Side-chain changes in a minibinder designed against a molybdopterin synthase sulfur carrier subunit

The target was the molybdopterin synthase sulfur carrier subunit from the Terrabacteria group.

Target sequence: MTVQIRVFAHLKTVLGAETLSADLSEGASVAELLGYLQEVYPELRRWRSSVRVAVNWEYVPADTALQEGDEVALIPPVSGG

Starting binder, the first reference: PSPAMSALLDALEIGRVMVRSGASEQELRARFEEMVPPEPEFLRIAEELIRAHREGREAFDRLAARYLQ

Modelled complex:
Amino acid sequence: MTVQIRVFAHLKTVLGAETLSADLSEGASVAELLGYLQEVYPELRRWRSSVRVAVNWEYVPADTALQEGDEVALIPPVSGG
Amino acid sequence: PSPAMSALLDALEIGRVMVRSGASEQELRARFEEMVPPEPEFLRIAEELIRAHREGREAFDRLAARYLQ
Repeated sequence: MTVQIRVFAHLKTVLGAETLSADLSEGASVAELLGYLQEVYPELRRWRSSVRVAVNWEYVPADTALQEGDEVALIPPVSGG
Repeated sequence: PSPAMSALLDALEIGRVMVRSGASEQELRARFEEMVPPEPEFLRIAEELIRAHREGREAFDRLAARYLQ
């Protein structure tokens, strides 16, 4: 399945994009998504423990399963914190 | 949209996620202080949203939706 990820705040500049695309196994988890993104976008490794994923406008546990049509967002931490 | 308006809109969208996820008023204020440009009208919008958050998630969502349209 293909998942579209919206990118927010300074991550747009870091990644040079407002959206990312991930090609994942059916029923892949948020943790698997984050692993995929760090492989494709090595720039994310510096923030791997601090960037959060929202699914359908809510932060979710890493073991949450993704579905086709989910609205996914990659949200960085508050800067300086 | 202008860079300033774009930053405001991003802050509002992240604020919706935070409120839905149970963020405190203090956490929400910190995000807005980081992202909302220091223009008087934008600062007023941020304070309105902080006040709406005190009333509950539904009040926040309703007010944020007005600006995100």

All structures and binding outcomes reported here were predicted by computation, and none was measured.

1. V17->H + R31->Y was predicted to impair binding severely. In the reference, V17 on binder helix 1 sat among target A54, W57, E58, Y59 and I75, while R31 on helix 2 hydrogen-bonded to the backbone of target P76 and lay against V78. The variant could not be placed reliably. Histidine may have been too large and polar for the valine site, and tyrosine a poor substitute for arginine.

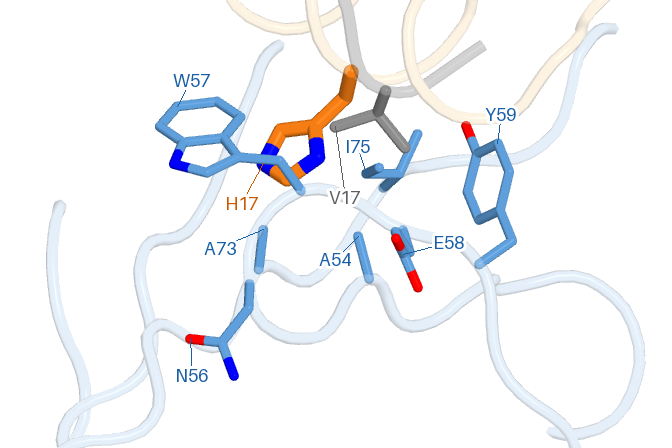
V17->H near target A54, W57, Y59 and I75, with the old side chain gray, the new one orange and target residues blue. The close-ups each come from a single predicted structure, whose polar contacts are dashed; the description keeps to bonds found in a majority of the models.

2. R16->W + A30->M + R31->K was flagged as a design expected to bind more loosely than the reference. Binder W16 made fuller contact with target W57, but M30 found no lasting partner. K31 still met target V78 but lacked the hydrogen bond to the P76 backbone. Hydrogen bonds gained elsewhere did not compensate, suggesting that positive charge alone could not replace arginine's reach and geometry.

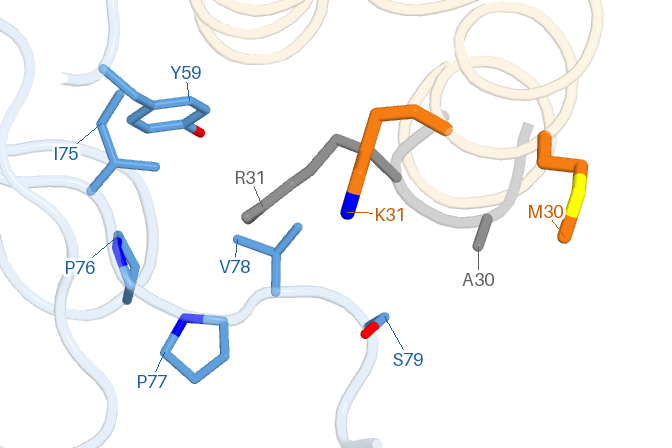
R31->K and A30->M near target P76, P77 and V78.

3. The binder was given D10->G + R16->S + A30->M, and the predicted outcome was a steep decline. Binder D10, on helix 1, had touched target F8 and formed a salt bridge with K12, whereas the other two positions had only grazed the target. No dependable complex emerged. Glycine removes the charge and tends to destabilize helices, making it a plausible cause.

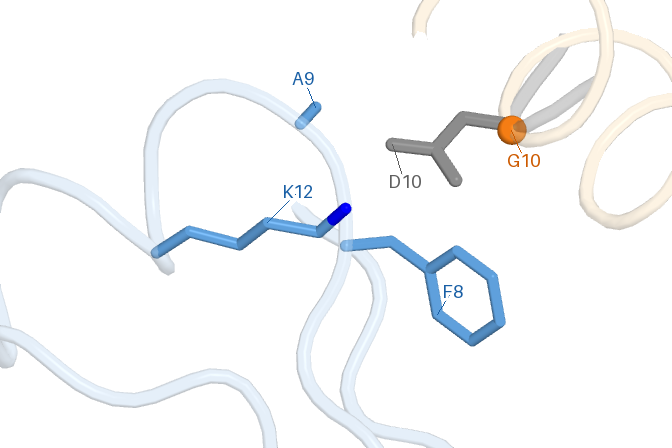
D10->G overlaid on the reference pose, with target F8, A9 and K12.

4. Evaluating E13->L + R16->Q + R20->M suggested much poorer predicted binding. On helix 1, binder E13 had formed a salt bridge with target R6 and touched F8 and W57, and binder R20 had rested on W57. The variant's placement was uncertain, but its three neutral side chains could not have preserved that charge pairing.

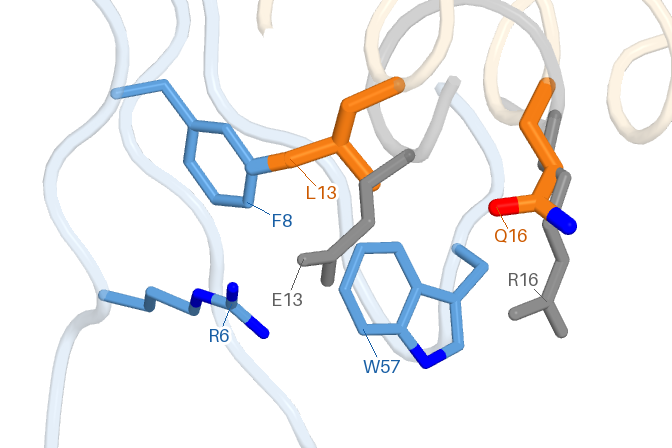
E13->L and R16->Q near target R6, F8 and W57.

5. E13->S + R16->D + S21->L was expected to weaken binding greatly. Again, no binding mode could be trusted. Serine at binder position 13 offered little surface to the target's aromatic rings, and leucine could not reproduce the hydrogen bond from binder S21 to the backbone of target Y59.

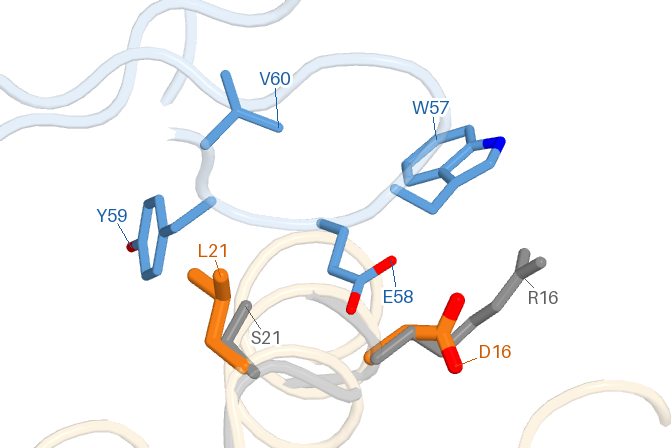
S21->L and R16->D overlaid on the reference pose, with target W57, E58 and Y59.

6. D10->Y + V17->Q + M35->A was modelled as far looser than the reference. The changes removed the binder's charged partner for target K12, put an amide at the largely nonpolar valine site and shortened the methionine that had touched target A9. Without a reliable model of the complex, their effects could not be separated.

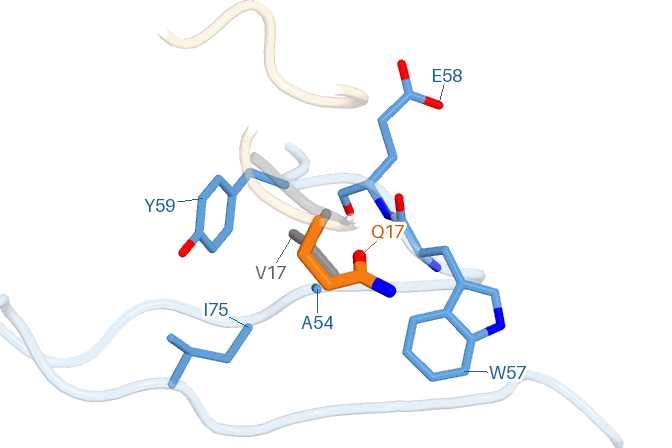
V17->Q overlaid on the reference pose, with target A54, W57, Y59 and I75.

7. With E13->Y + A65->S, the predicted outcome was a large improvement, and this design became the reference. Binder Y13 gave up the salt bridge but still touched target R6, F8 and W57, reached E71 and A73, and hydrogen-bonded to E71. On helix 4, binder S65 stayed clear of the target, while L68 gained contact with target W57. Tyrosine's broad ring and polar tip were the likelier source of the gain, although neither change was tested alone.

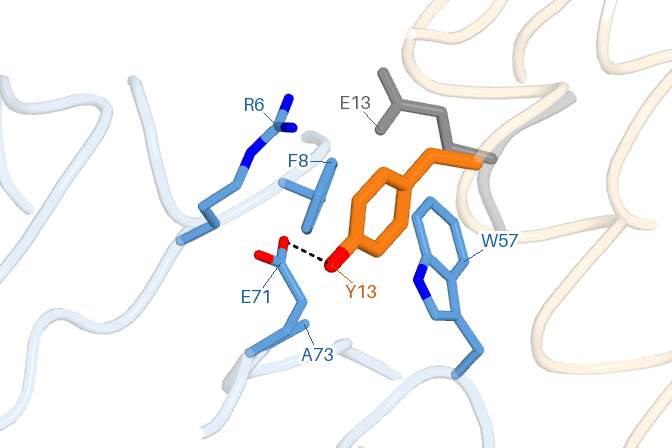
E13->Y with target R6, F8, W57, E71 and A73.

8. Assessment of D10->L + R20->K pointed to much weaker predicted binding. Binder L10 touched target F8 and P76 but could not pair with K12, while binder K20 met target W57 and E58. The binder shifted, Y13 losing its hydrogen bond to target E71 and I14 its contact with target F8. The salt bridge may have helped hold helix 1 in register.

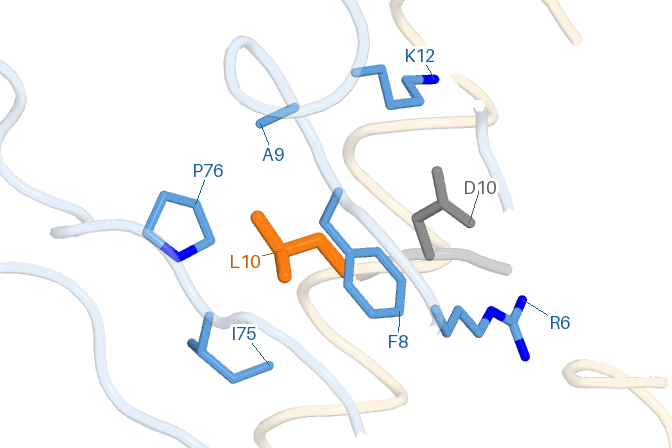
D10->L with target F8, K12 and P76.

9. A30->E + M35->E + G56->S was predicted to improve binding, and all three changes were carried forward. On helix 2, binder E30 only brushed target V78, as alanine had, and E35 had less contact with target A9 than methionine. Binder S56 lay in a loop with no persistent target contact. The contacts did not explain the gain.

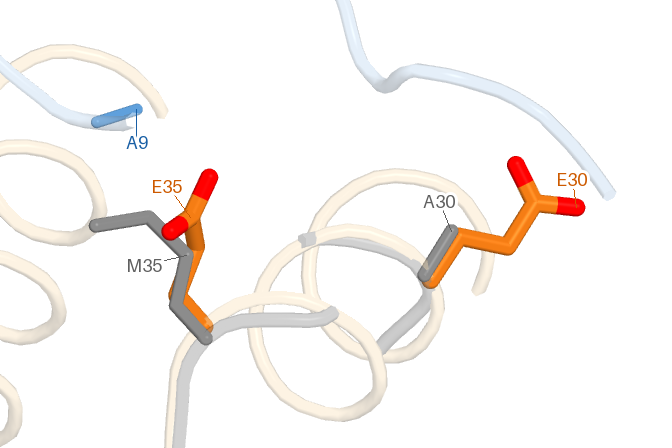
M35->E and A30->E, with target A9.

10. R16->W + R31->M + E34->L was flagged as a design expected to bind much more loosely than the reference. Binder W16 kept the contact with target W57. Binder M31 and L34 both touched target V78, but R31's hydrogen bond to P76 and E34's bonds to the S79 backbone and side chain were gone. This target loop appeared to need polar partners as well as nonpolar contact.

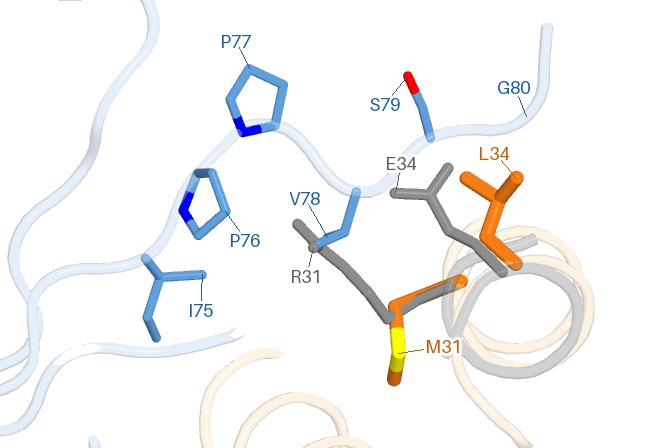
E34->L and R31->M with target P76, V78 and S79.

11. The next changes were S21->G + R31->L, and the computed outcome was a sharp decline in binding. Binder G21 lost both the hydrogen bond and the contact with target Y59. Binder L31 retained target V78 but not the bond to P76, and the unchanged E34 lost its bonds to target S79. R31 may therefore also have helped position the loop for E34.

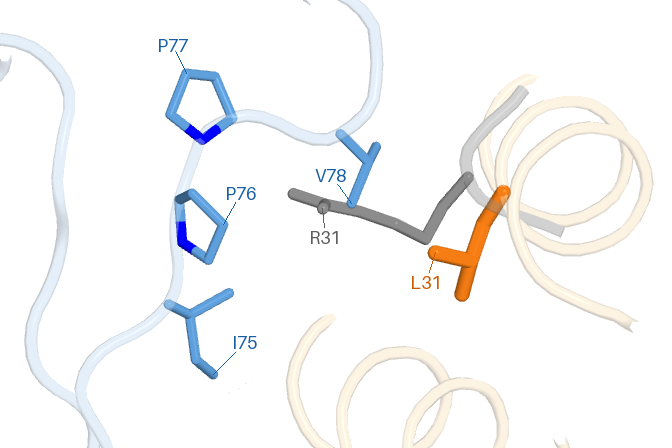
R31->L with target I75, P76, P77 and V78.

12. Evaluating R16->K + E33->R + H53->F suggested better predicted binding, and this design became the reference. Binder K16 lay against target W57, as arginine had. Neither R33 on helix 2 nor F53 on helix 3 engaged the target, although binder E30 settled more fully against target V78. These small differences did not reveal which change mattered.

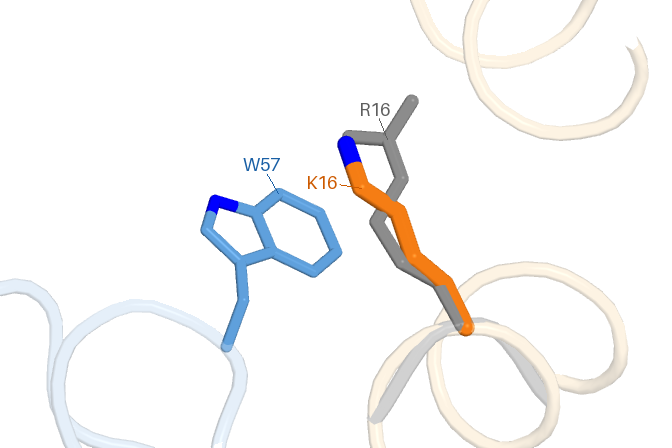
R16->K with target W57.

13. K16->R + E30->R + R31->A was expected to impair binding. Binder R16 still met target W57, and R30 touched target G80 instead of V78. Binder A31 scarcely reached V78 and could not bond to P76. An arginine one position earlier apparently did not substitute for R31.

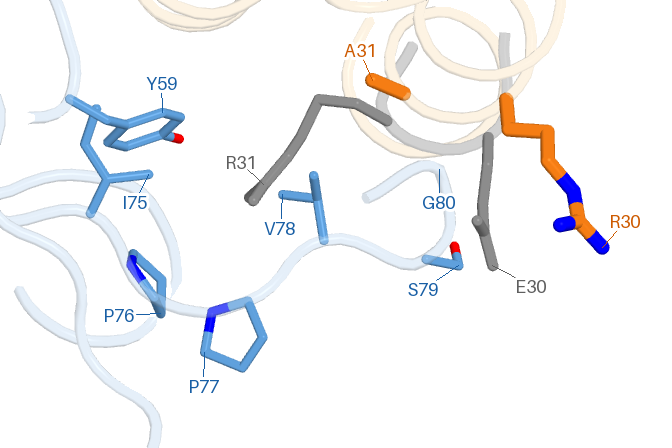
R31->A and E30->R with target P76, V78 and G80.

14. V17->Y + E30->V was modelled as far looser than the reference. Binder V30 kept the contact with target V78. Binder Y17 spread onto target F8 and A73, while binder Y13 lost A73 and its hydrogen bond to E71, and binder L68 left target W57. The new ring seemed to compete with Y13 for the same surface.

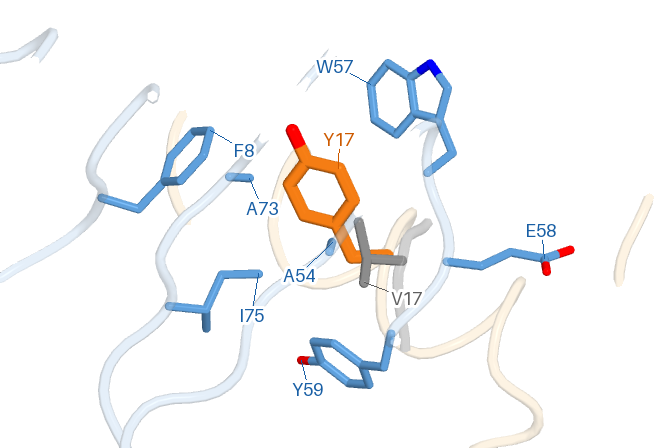
V17->Y with target F8, A54, W57, Y59, A73 and I75.

15. For Y13->F + K16->R + L68->Y, the predicted outcome was a large decline. Binder R16 and Y68 both maintained contact with target W57. Binder F13 preserved most of the ring contacts but, lacking a hydroxyl, lost target E71. This suggested that the hydrogen bond mattered, although the accompanying changes may have contributed.

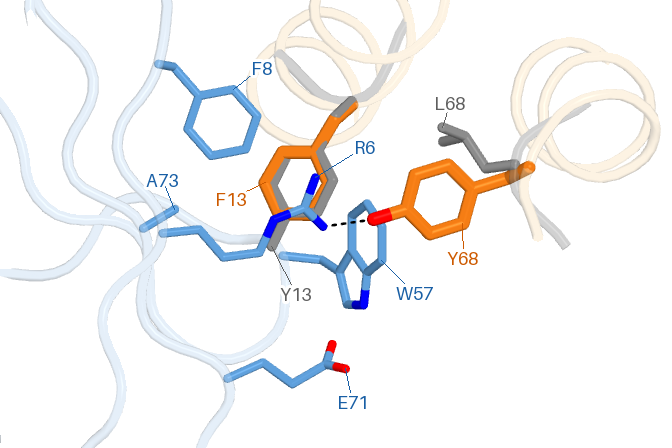
Y13->F and L68->Y with target R6, F8, W57, E71 and A73.

16. Assessment of Y13->L + K16->P + E34->Q indicated much poorer computed binding. The complex could not be modelled with confidence. The binder had lost the ring and hydroxyl at position 13, acquired a proline likely to distort helix 1, and lost the charge of E34, which had bonded to target S79 and the G80 backbone.

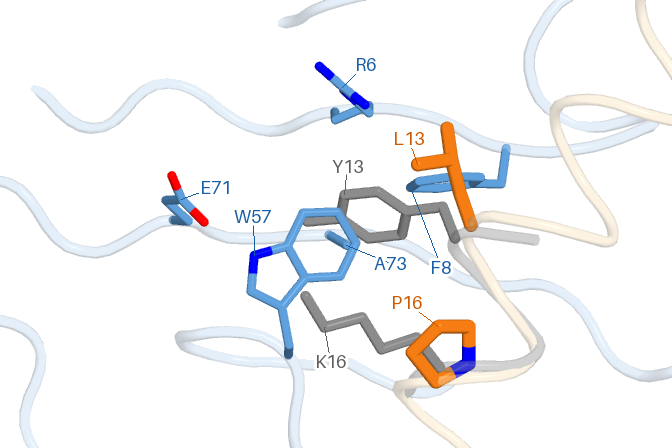
Y13->L and K16->P near target R6, F8, W57 and E71.

17. S21->N + R31->V + E34->S was predicted to weaken binding greatly. Binder N21 kept the hydrogen bond to the target Y59 backbone and added one to that of W57. However, binder V31 hardly reached target V78 and S34 made no lasting contact. The loss of helix 2's hydrogen bonds may have outweighed any benefit from asparagine.

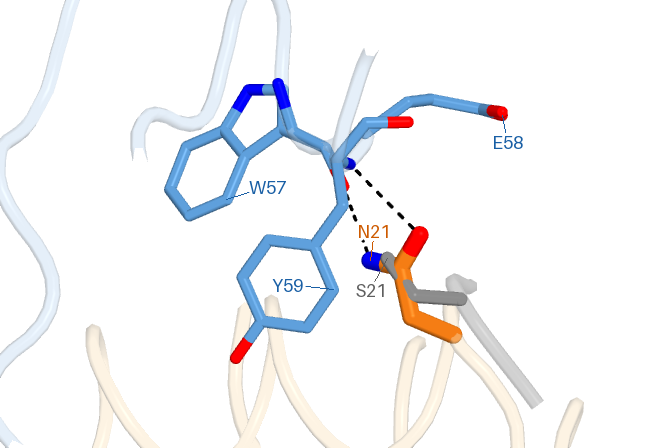
S21->N with target W57, E58 and Y59.

18. I14->Y + V17->R + S21->M was flagged as a design expected to bind far more loosely than the reference. Binder I14 had fitted against target F8 and I75, one helical turn from V17. No credible pose was obtained, consistent with three larger side chains crowding a closely fitted face and methionine forfeiting the bond to target Y59.

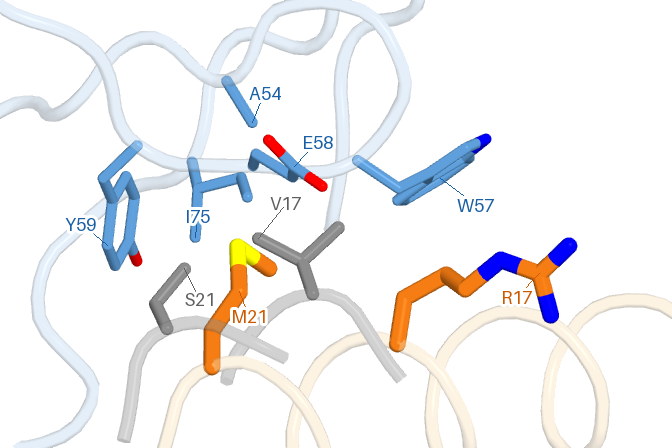
V17->R and S21->M near target A54, W57, Y59 and I75.

19. The binder received D10->V + V17->I, and the predicted outcome was a steep decline. Binder V10 touched target F8 without the K12 salt bridge, and I17 lost target E58 and I75 despite its added carbon. The pose shifted, breaking binder S21's bond to target Y59 and bringing binder R31 near the like-charged target R52. Either the missing charge or the extra bulk could have displaced the binder.

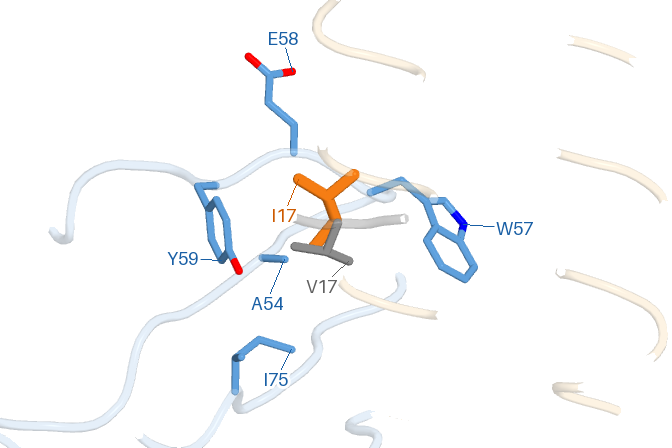
V17->I with target A54, W57, E58, Y59 and I75.

Design 12 was the best overall, with a confidently modelled interface and much better predicted binding than the starting binder. It combined E13->Y + A65->S, A30->E + M35->E + G56->S and R16->K + E33->R + H53->F.

Final binder: PSPAMSALLDALYIGKVMVRSGASEQELRERFREEVPPEPEFLRIAEELIRAFRESREAFDRLASRYLQ

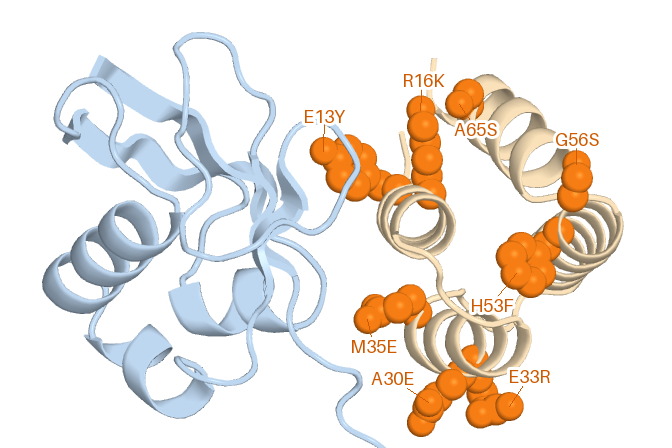
The final complex, with the target pale blue, the binder pale orange and side chains that differ from the start as orange spheres.

Because every design carried several changes, the preferences of individual positions remain inferences. On binder helix 1, the predictions favored a compact nonpolar center, with I14 against target F8 and I75 and valine at position 17 against target A54, W57, Y59 and I75. Around it they favored aspartate at 10 to pair with target K12, tyrosine at 13 to cover target F8 and W57 and bond to E71, and a small hydrogen-bonding residue at 21 for the target Y59 backbone. Binder K16, R20 and L68 completed the contacts with target W57.

On binder helix 2, the predictions favored arginine at 31 and glutamate at 34, long polar side chains that lay against target V78 while hydrogen-bonding to the loop from P76 to G80. They disfavored enlarging V17, removing the charge of D10 or the hydroxyl of Y13, and replacing R31 or E34 with shorter or nonpolar residues. Added nonpolar contact generally did not make up for the loss of these polar anchors.